Minibinder substitutions against a DinB-like protein

The target is a DinB-like domain-containing protein from Halodesulfovibrio.

Target sequence: MMHSTSDHKTELIKALSSLNKQYAGIVRRKPPGEDRWSPIMVLEHIILTERSLLGGLPNPEDMEPVRRTLGNKISYGITSYVFNLHLLLPVPELALYPKGEYDIDELSSMWDENHKWLRAFITEAPRDCLAENYFTHKIAGPMNIQQAMSLNLAHIVMHEFQLSHIFMELNVQTPLLPYEPST

Starting binder: MKKKITLKELFELYEKYGEDNIEEFEDKVKDLVSPEFKEYLIKIKKRGYKATKLDIFVLALAYIMFGGFYLAQ

The predicted pose of the binder on its target:
Amino acid sequence: MMHSTSDHKTELIKALSSLNKQYAGIVRRKPPGEDRWSPIMVLEHIILTERSLLGGLPNPEDMEPVRRTLGNKISYGITSYVFNLHLLLPVPELALYPKGEYDIDELSSMWDENHKWLRAFITEAPRDCLAENYFTHKIAGPMNIQQAMSLNLAHIVMHEFQLSHIFMELNVQTPLLPYEPST
Amino acid sequence: MKKKITLKELFELYEKYGEDNIEEFEDKVKDLVSPEFKEYLIKIKKRGYKATKLDIFVLALAYIMFGGFYLAQ
């Protein structure tokens, strides 16, 4: 249940809003060091990256199956493995670099629009085409929508671990994020 | 651009060093892949992330095959 992208959206927005009320302005605080992101910048990056991925979907009427080569499967596996390391990764494009100009309510609305668009796409697409419709991810290559959403979920989780580390550096505990300190 | 390690050479380095020689494996690989990979490894270690030998191997593989910068999403 906590593994769906929609569940992660609901819980993350709830957690950040609650922390920002409890510690006024905490989501805009940057941890010590150069080139550090505040929690709200991490949230923006998650949403922008998801929006960029969804922008690569073809119109349902233009869907054509793309066969995956062995090389494509290996590239997907490498990408999935790297995302699950939960390490800091370079941002690939300046368009995905967060500006920090939005508040949580604005970002929540932007994230809701992503999911509204995705639900409409799934509803309108022919059922058997959803398994055969391939995104072409710049790094991982062609994939179906389930695989694209699995990479998107892994990306969100990676940044939730980043958020946990940021709040730890800011001396804030948050049990609502997926990372738990050992007991 | 001095030298570009091949996938075969990376695999041979991985097999050469055992789990108790991770630092030696890392030192060999970081200079042979790219300056960008070397700086990346330094950055994650400064943040306290601990990478296993396999993690270093897969990250190096990603940098050789994809340039590294295209893995972030």

All structures and binding outcomes here are computed, not measured.

1. What happens when the starting binder takes Y49K and Q73N? The pair is predicted to impair binding, so the start remains the working design. The binder's loop residue Tyr49 rests against the target's Leu87, while Gln73, at the binder's tip, has no stable partner. Losing the aromatic ring may matter here, but the variant cannot be placed reliably, leaving its contacts unknown.

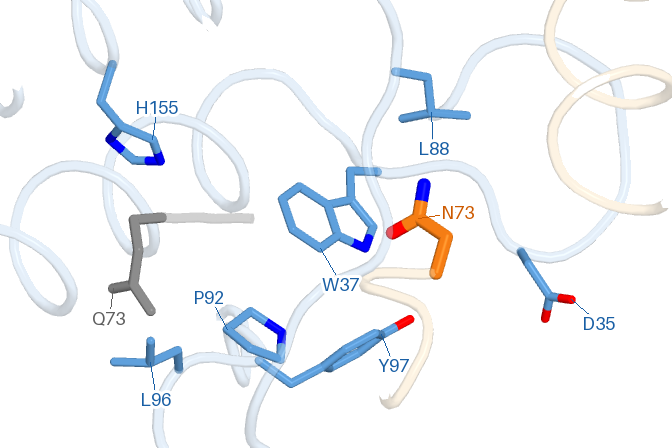
Q73N overlaid near the target's Asp35, Trp37 and Leu88, with the old side chain gray, the new one orange and target residues blue. In every panel, a dashed line is a polar contact in that particular model; the discussion ignores those that don't recur across predictions.

2. How do D55I, Y70F, A72M and Q73I fare? They are predicted to be damaging and are dropped. Asp55, in the binder's fourth helix, hydrogen-bonds to the target's Tyr81 and lies against Leu85. Isoleucine cannot make that bond. The other substitutions make a loosely engaged binder tail more hydrophobic, and with no dependable pose the cause stays open.

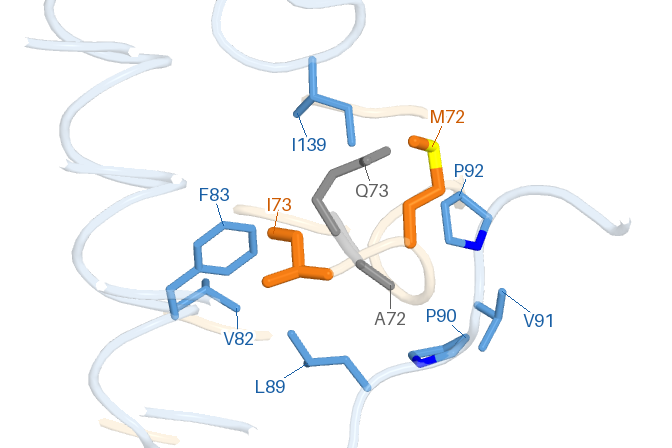
Q73I and A72M overlaid near the target's Leu89, Pro90 and Val91.

3. What about L54T, A62E and F69L? Predicted binding is impaired, and the working design stands. Binder Leu54 and Phe69 cover the target's Tyr81 and Pro90 respectively, and both become smaller. Binder Ala62 grazes the target's Ile78, so glutamate there might force a charge against a hydrophobic surface, though the model settles on no clear arrangement.

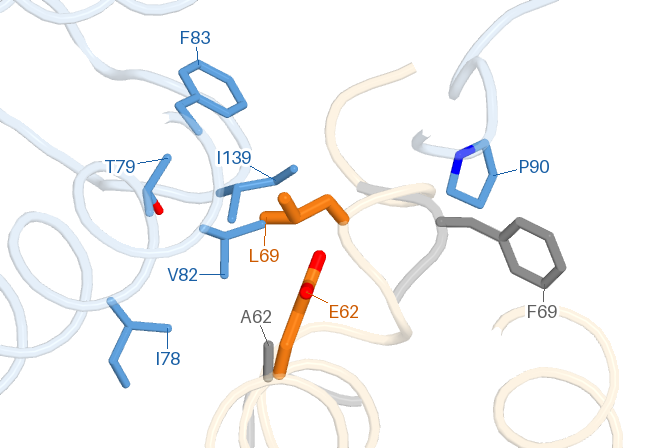
F69L and A62E overlaid near the target's Ile78, Val82 and Pro90.

4. Do Y40H, K43V, A72Q and Q73R make a difference? They are predicted to be tolerated, with no real gain, and are not kept. In the binder's third helix, His40 touches the target's Leu88 but loses the tyrosine's hydrogen bond to its backbone, and position 43 stays unengaged. In the tail, Gln72 meets the target's Trp37 and hydrogen-bonds to Gln162, while the Arg73 backbone bonds to the target's Arg36. Gains and losses may cancel.

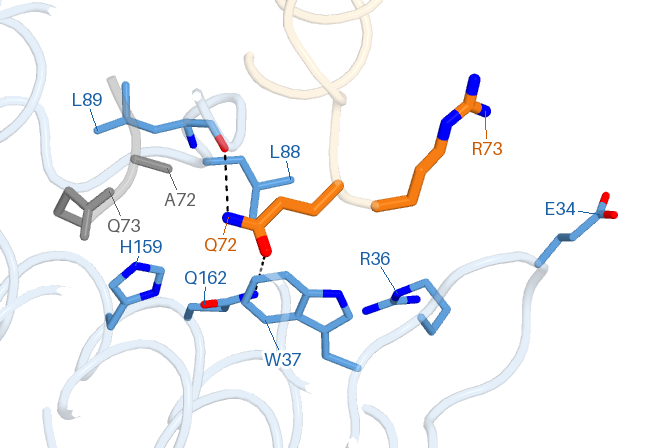
A72Q and Q73R with the target's Arg36, Trp37 and Gln162.

5. What follows from D55G with F69E? The combination is predicted to be damaging and is set aside. Glycine removes the binder side chain that bonds to the target's Tyr81, and it tends to loosen helices. Glutamate replaces the ring lying on the target's Pro90 with a charge. Either could explain why the docking becomes uncertain.

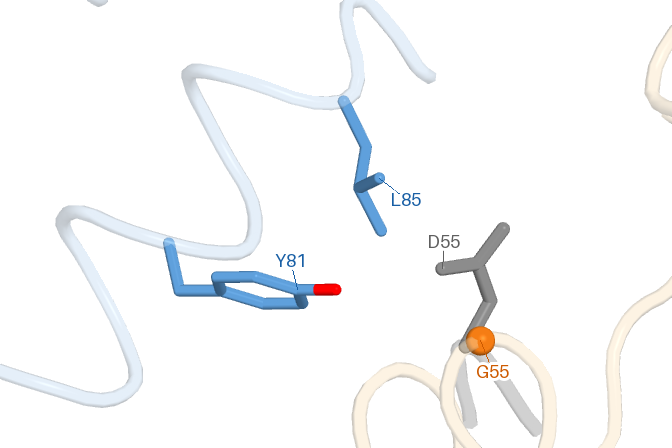
D55G beside the target's Tyr81 and Leu85.

6. How does the binder respond to R47Q and F69W? Both together are predicted to be tolerated, leaving the working design as it was. Binder Arg47 lies on the target's Leu88, close to the like-charged Arg36. Neutral Gln47 rests against Arg36 and bonds through its backbone to the target's His165. Binder Trp69 contacts Ile139 instead of Pro90, and binder Tyr70 gains a hydrogen bond to the target's Thr79. These contacts do not explain the lack of a gain.

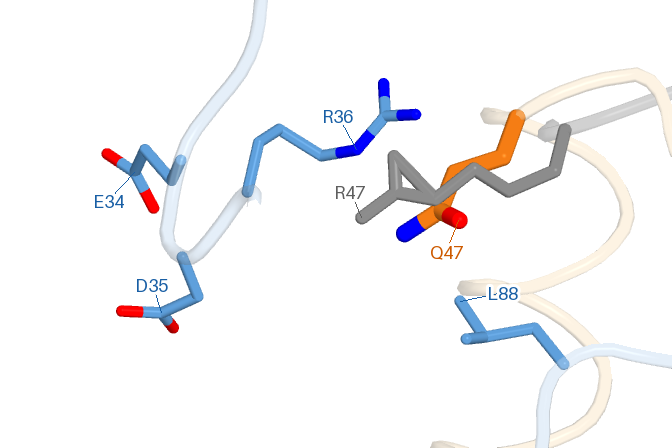
R47Q near the target's Asp35, Arg36 and Leu88.

7. What comes of Y40R, R47L, D55R and L61K? This set is predicted to impair binding and is discarded. It replaces the binder residues that hydrogen-bond to the target's Leu88 backbone and Tyr81, and puts lysine where Leu61 meets the target's Ile78. Added positive charge probably suits this hydrophobic face poorly, but no trustworthy pose shows it.

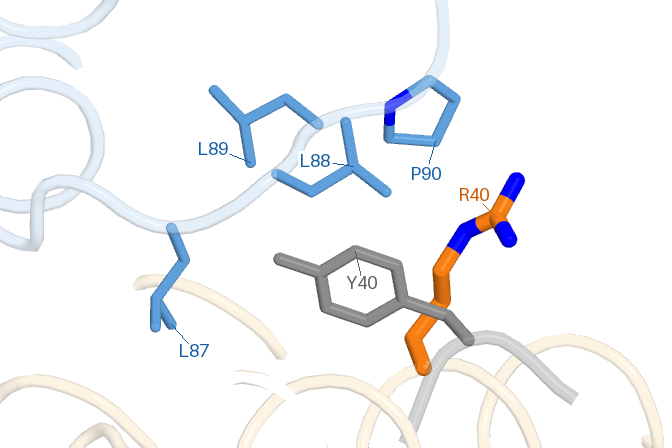
Y40R overlaid near the target's Leu87, Leu88 and Pro90.

8. And L59E, M65L and Y70F? The prediction is that they are damaging, so none is retained. Binder Leu59 nestles against the target's Val82 and Leu85, and Met65 against Ile78. Burying glutamate among such side chains would be costly, making L59E a plausible culprit, although the variant's placement is too uncertain to confirm it.

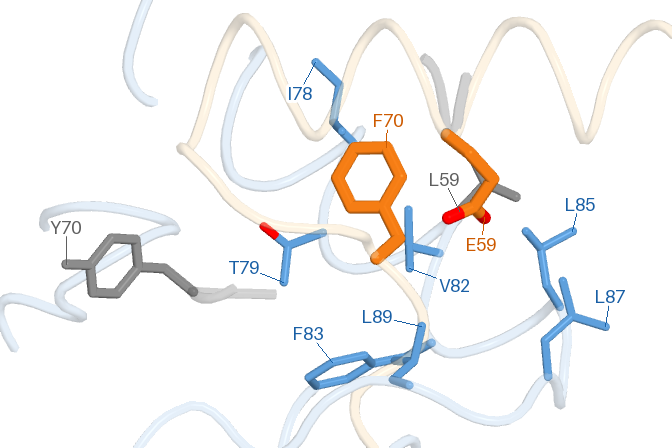
Y70F and L59E overlaid near the target's Val82, Leu85 and Leu87.

9. How does D55G do alongside Y70F? Binding is predicted to be impaired, with no well-defined complex, and the pair is dropped. Binder Tyr70, which only brushes the target's Pro92, loses just its hydroxyl. Every variant so far that replaces binder Asp55 has fared worse, suggesting that its bond to the target's Tyr81 matters, but neither substitution is tested alone.

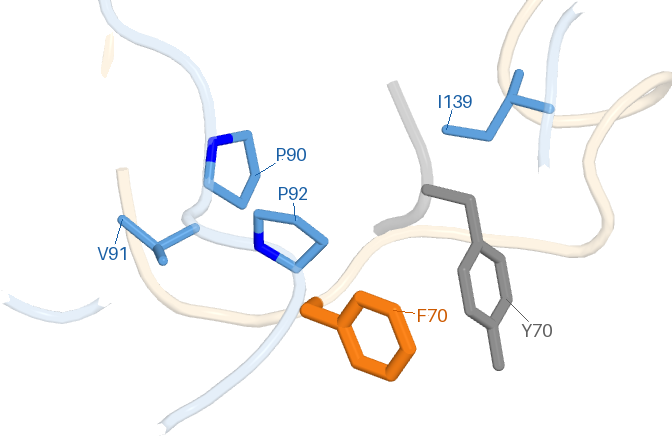
Y70F overlaid near the target's Pro90, Val91 and Pro92.

10. What is the effect of Y49W, V58R, L59I and M65P? They are predicted to be damaging, and the start is still the working design. Binder Val58 fits against the target's Ile78 and Tyr81, where a long, charged arginine may be hard to accommodate. Proline at 65 could also distort the binder's fourth helix. Without a reliable pose, these remain inferences.

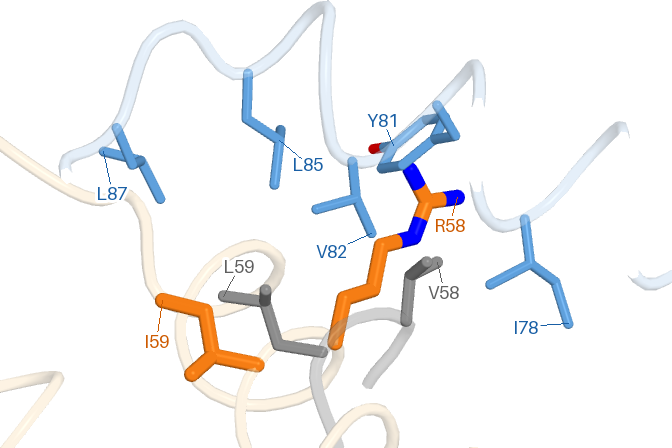
V58R and L59I overlaid near the target's Ile78, Tyr81 and Val82.

11. What do E19D, L54K, L71I and Q73N bring? They are predicted to improve binding, and this variant becomes the working design. Binder Lys54 keeps the leucine's contact with the target's Tyr81, presumably through its hydrocarbon stem, while Asp19 stays off the interface. In the binder's tail, Ile71 now skims the target's Pro90 and Val91 as well as Leu89, and Asn73 lightly meets Asp35, Trp37 and Gln162. Binder Met65 also reaches the target's Ile74. These modest changes single out no substitution as the cause.

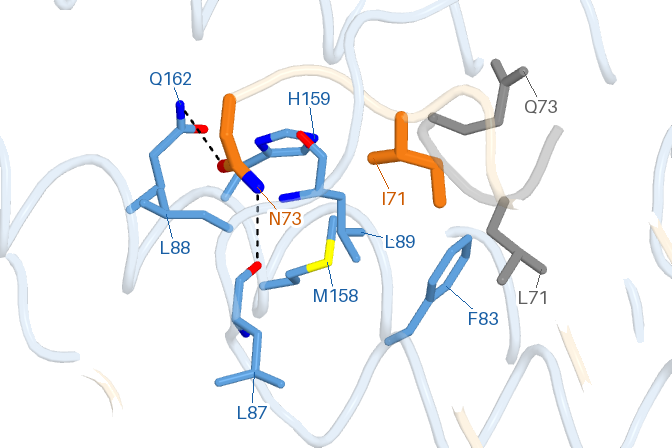
Q73N and L71I near the target's Leu88, Leu89 and Gln162.

12. Where do I44V, L59E, L61Q and N73S lead? They are predicted to be severely damaging and are not adopted. Binder Leu59 and Leu61 turn polar where they face the target's Val82, Leu85 and Ile78, and the lightly engaged binder positions 44 and 73 shrink. As in trial 8, a set containing Glu59 yields no convincing complex, consistent with a need for hydrophobic cover here.

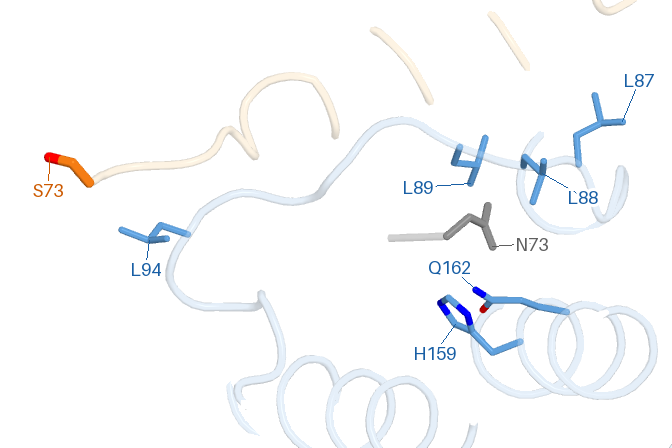
N73S overlaid near the target's Leu88, Leu89 and Gln162.

13. How do Y49K, M65Q and F66Y turn out? Predicted binding is sharply impaired, so the trial 11 design stays. Binder Met65 lies on the target's Ile74 and Ile78, and Phe66 on Ser75, Ile78 and Ile139. Both become more polar while binder position 49 loses its ring. The pose is unresolved, so blame cannot be assigned.

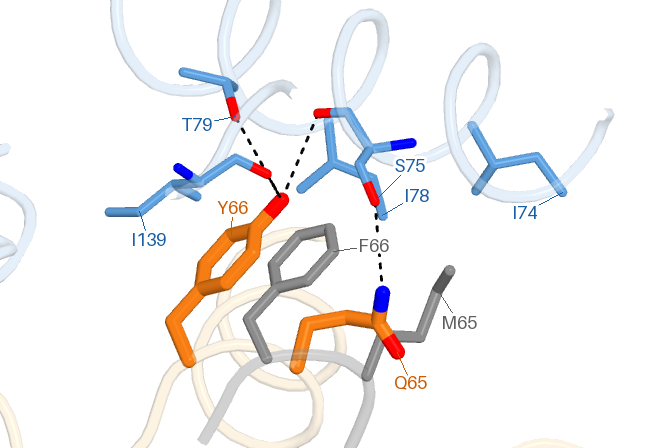
F66Y and M65Q beside the target's Ile74, Ile78 and Ile139.

14. What if F66Y comes with L59W and I64K? This is predicted to be highly advantageous, and all are carried into the working design. The binder shifts on the target. Its Trp59 leaves Val82 and Leu85 to lie on Leu87 and hydrogen-bond to the Leu88 backbone. Binder Tyr66 bonds to the target's Thr79 and sits among Leu89, Pro90, Pro92, His137 and Ile139, while Lys64 has no lasting contact. Binder Ala62 and Tyr63 gain the target's Leu89 and Pro90 respectively, though some contacts lapse, including binder Lys54 on Tyr81. The new rings probably help by combining broad packing with a hydrogen bond, but their shares cannot be separated.

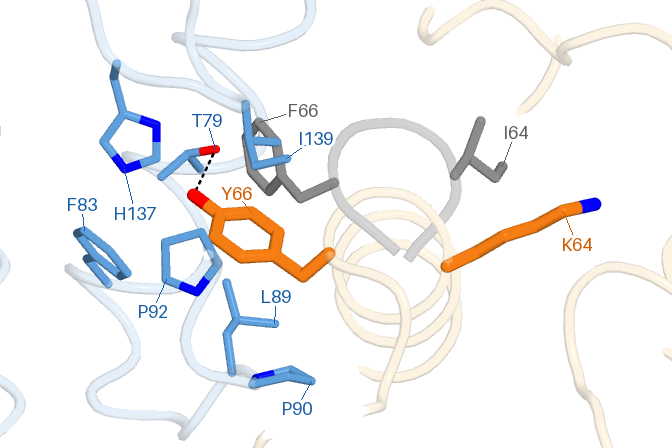
F66Y and I64K with the target's Thr79, Pro90, His137 and Ile139.

15. What do Y49K and F69L do in this setting? The pair is predicted to improve binding and joins the working design. Binder Tyr49 had been touching the target's Leu87, Leu88 and His165. Lys49 keeps Leu87 and adds a hydrogen bond to the Leu85 backbone, whereas binder Leu69 gives up a faint contact with Pro90. Binder Ile44 settles onto the target's Leu87, and binder Arg47 moves away from the like-charged Arg36, although binder Lys43 approaches it. Both substitutions appeared in losing sets earlier, so their value seems to depend on the surrounding sequence and pose.

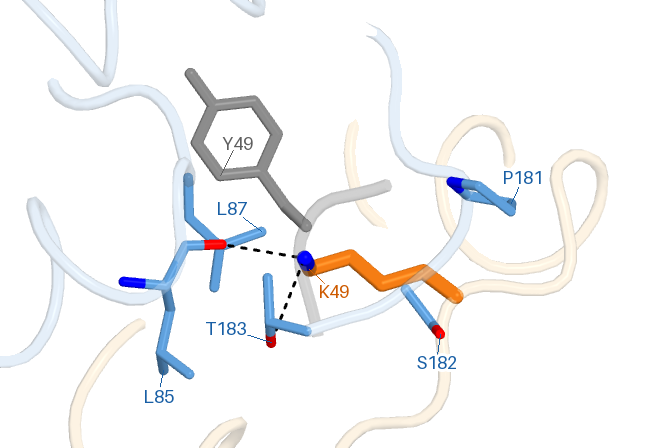
Y49K near the target's Leu85, Leu87 and Ser182.

16. What results from R47E, K49H, Y63F and M65W? They are predicted to be very damaging, and the working design is unchanged. Binder Arg47, on the target's His165, reverses charge, and histidine may not reach the backbone bond that Lys49 makes. Binder Tyr63, on the target's Leu89 and Pro90, loses its hydroxyl. Tryptophan could crowd the space binder Met65 fills by the target's Ser75, Ile78 and Ile139, but no credible pose emerges to test this.

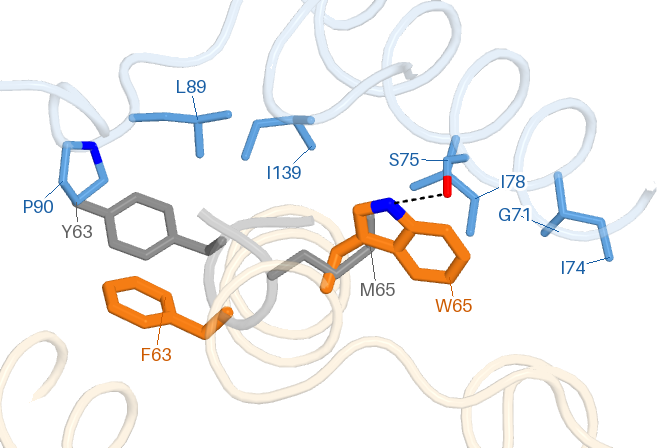
M65W and Y63F beside the target's Ile78, Pro90 and Ile139.

The best design overall comes from trial 15. It carries E19D, Y49K, L54K, L59W, I64K, F66Y, F69L, L71I and Q73N, has a confidently modelled interface, and is predicted to bind far better than the start.

Final binder: MKKKITLKELFELYEKYGDDNIEEFEDKVKDLVSPEFKEYLIKIKKRGKKATKKDIFVWALAYKMYGGLYIAN

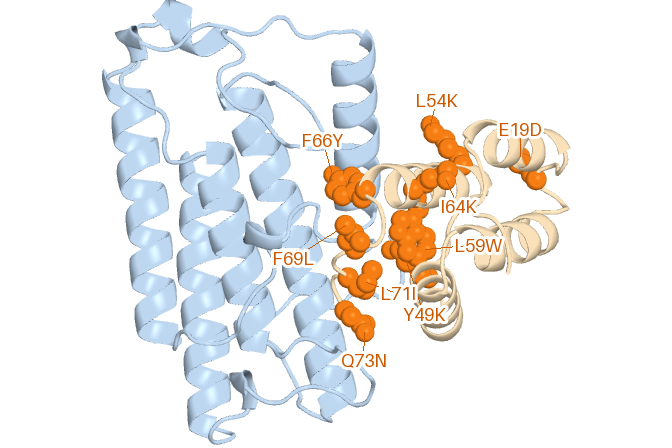
The final complex, with the target pale blue, the binder pale orange and side chains that differ from the start as orange spheres.

What does this target want from a binder? The predictions favor a largely hydrophobic helix covering the target's Ile78, Tyr81 and the stretch from Leu85 to Pro92. Binder Val58, Leu61 and Met65 supply nonpolar packing on Ile78, with small Ala62 and aromatic Tyr63 against Leu89. Aromatics that can hydrogen-bond suit binder positions 59 and 66, with tryptophan reaching the target's Leu88 backbone and tyrosine its Thr79. Binder Asp55 and Lys49 add polar anchors to the target's Tyr81 and Leu85 backbone. In the final model the binder's tail extends the interface, with Tyr70 pairing backbones with the target's Val91 and Asn73 bonding to Glu34 and Arg36.

The predictions disfavor sets that replace binder Asp55 or Met65, remove the Tyr70 hydroxyl, or put charged or polar aliphatic side chains at binder positions 58, 59, 61 or 62. Since these were always tried alongside other substitutions, each is a caution rather than an isolated effect.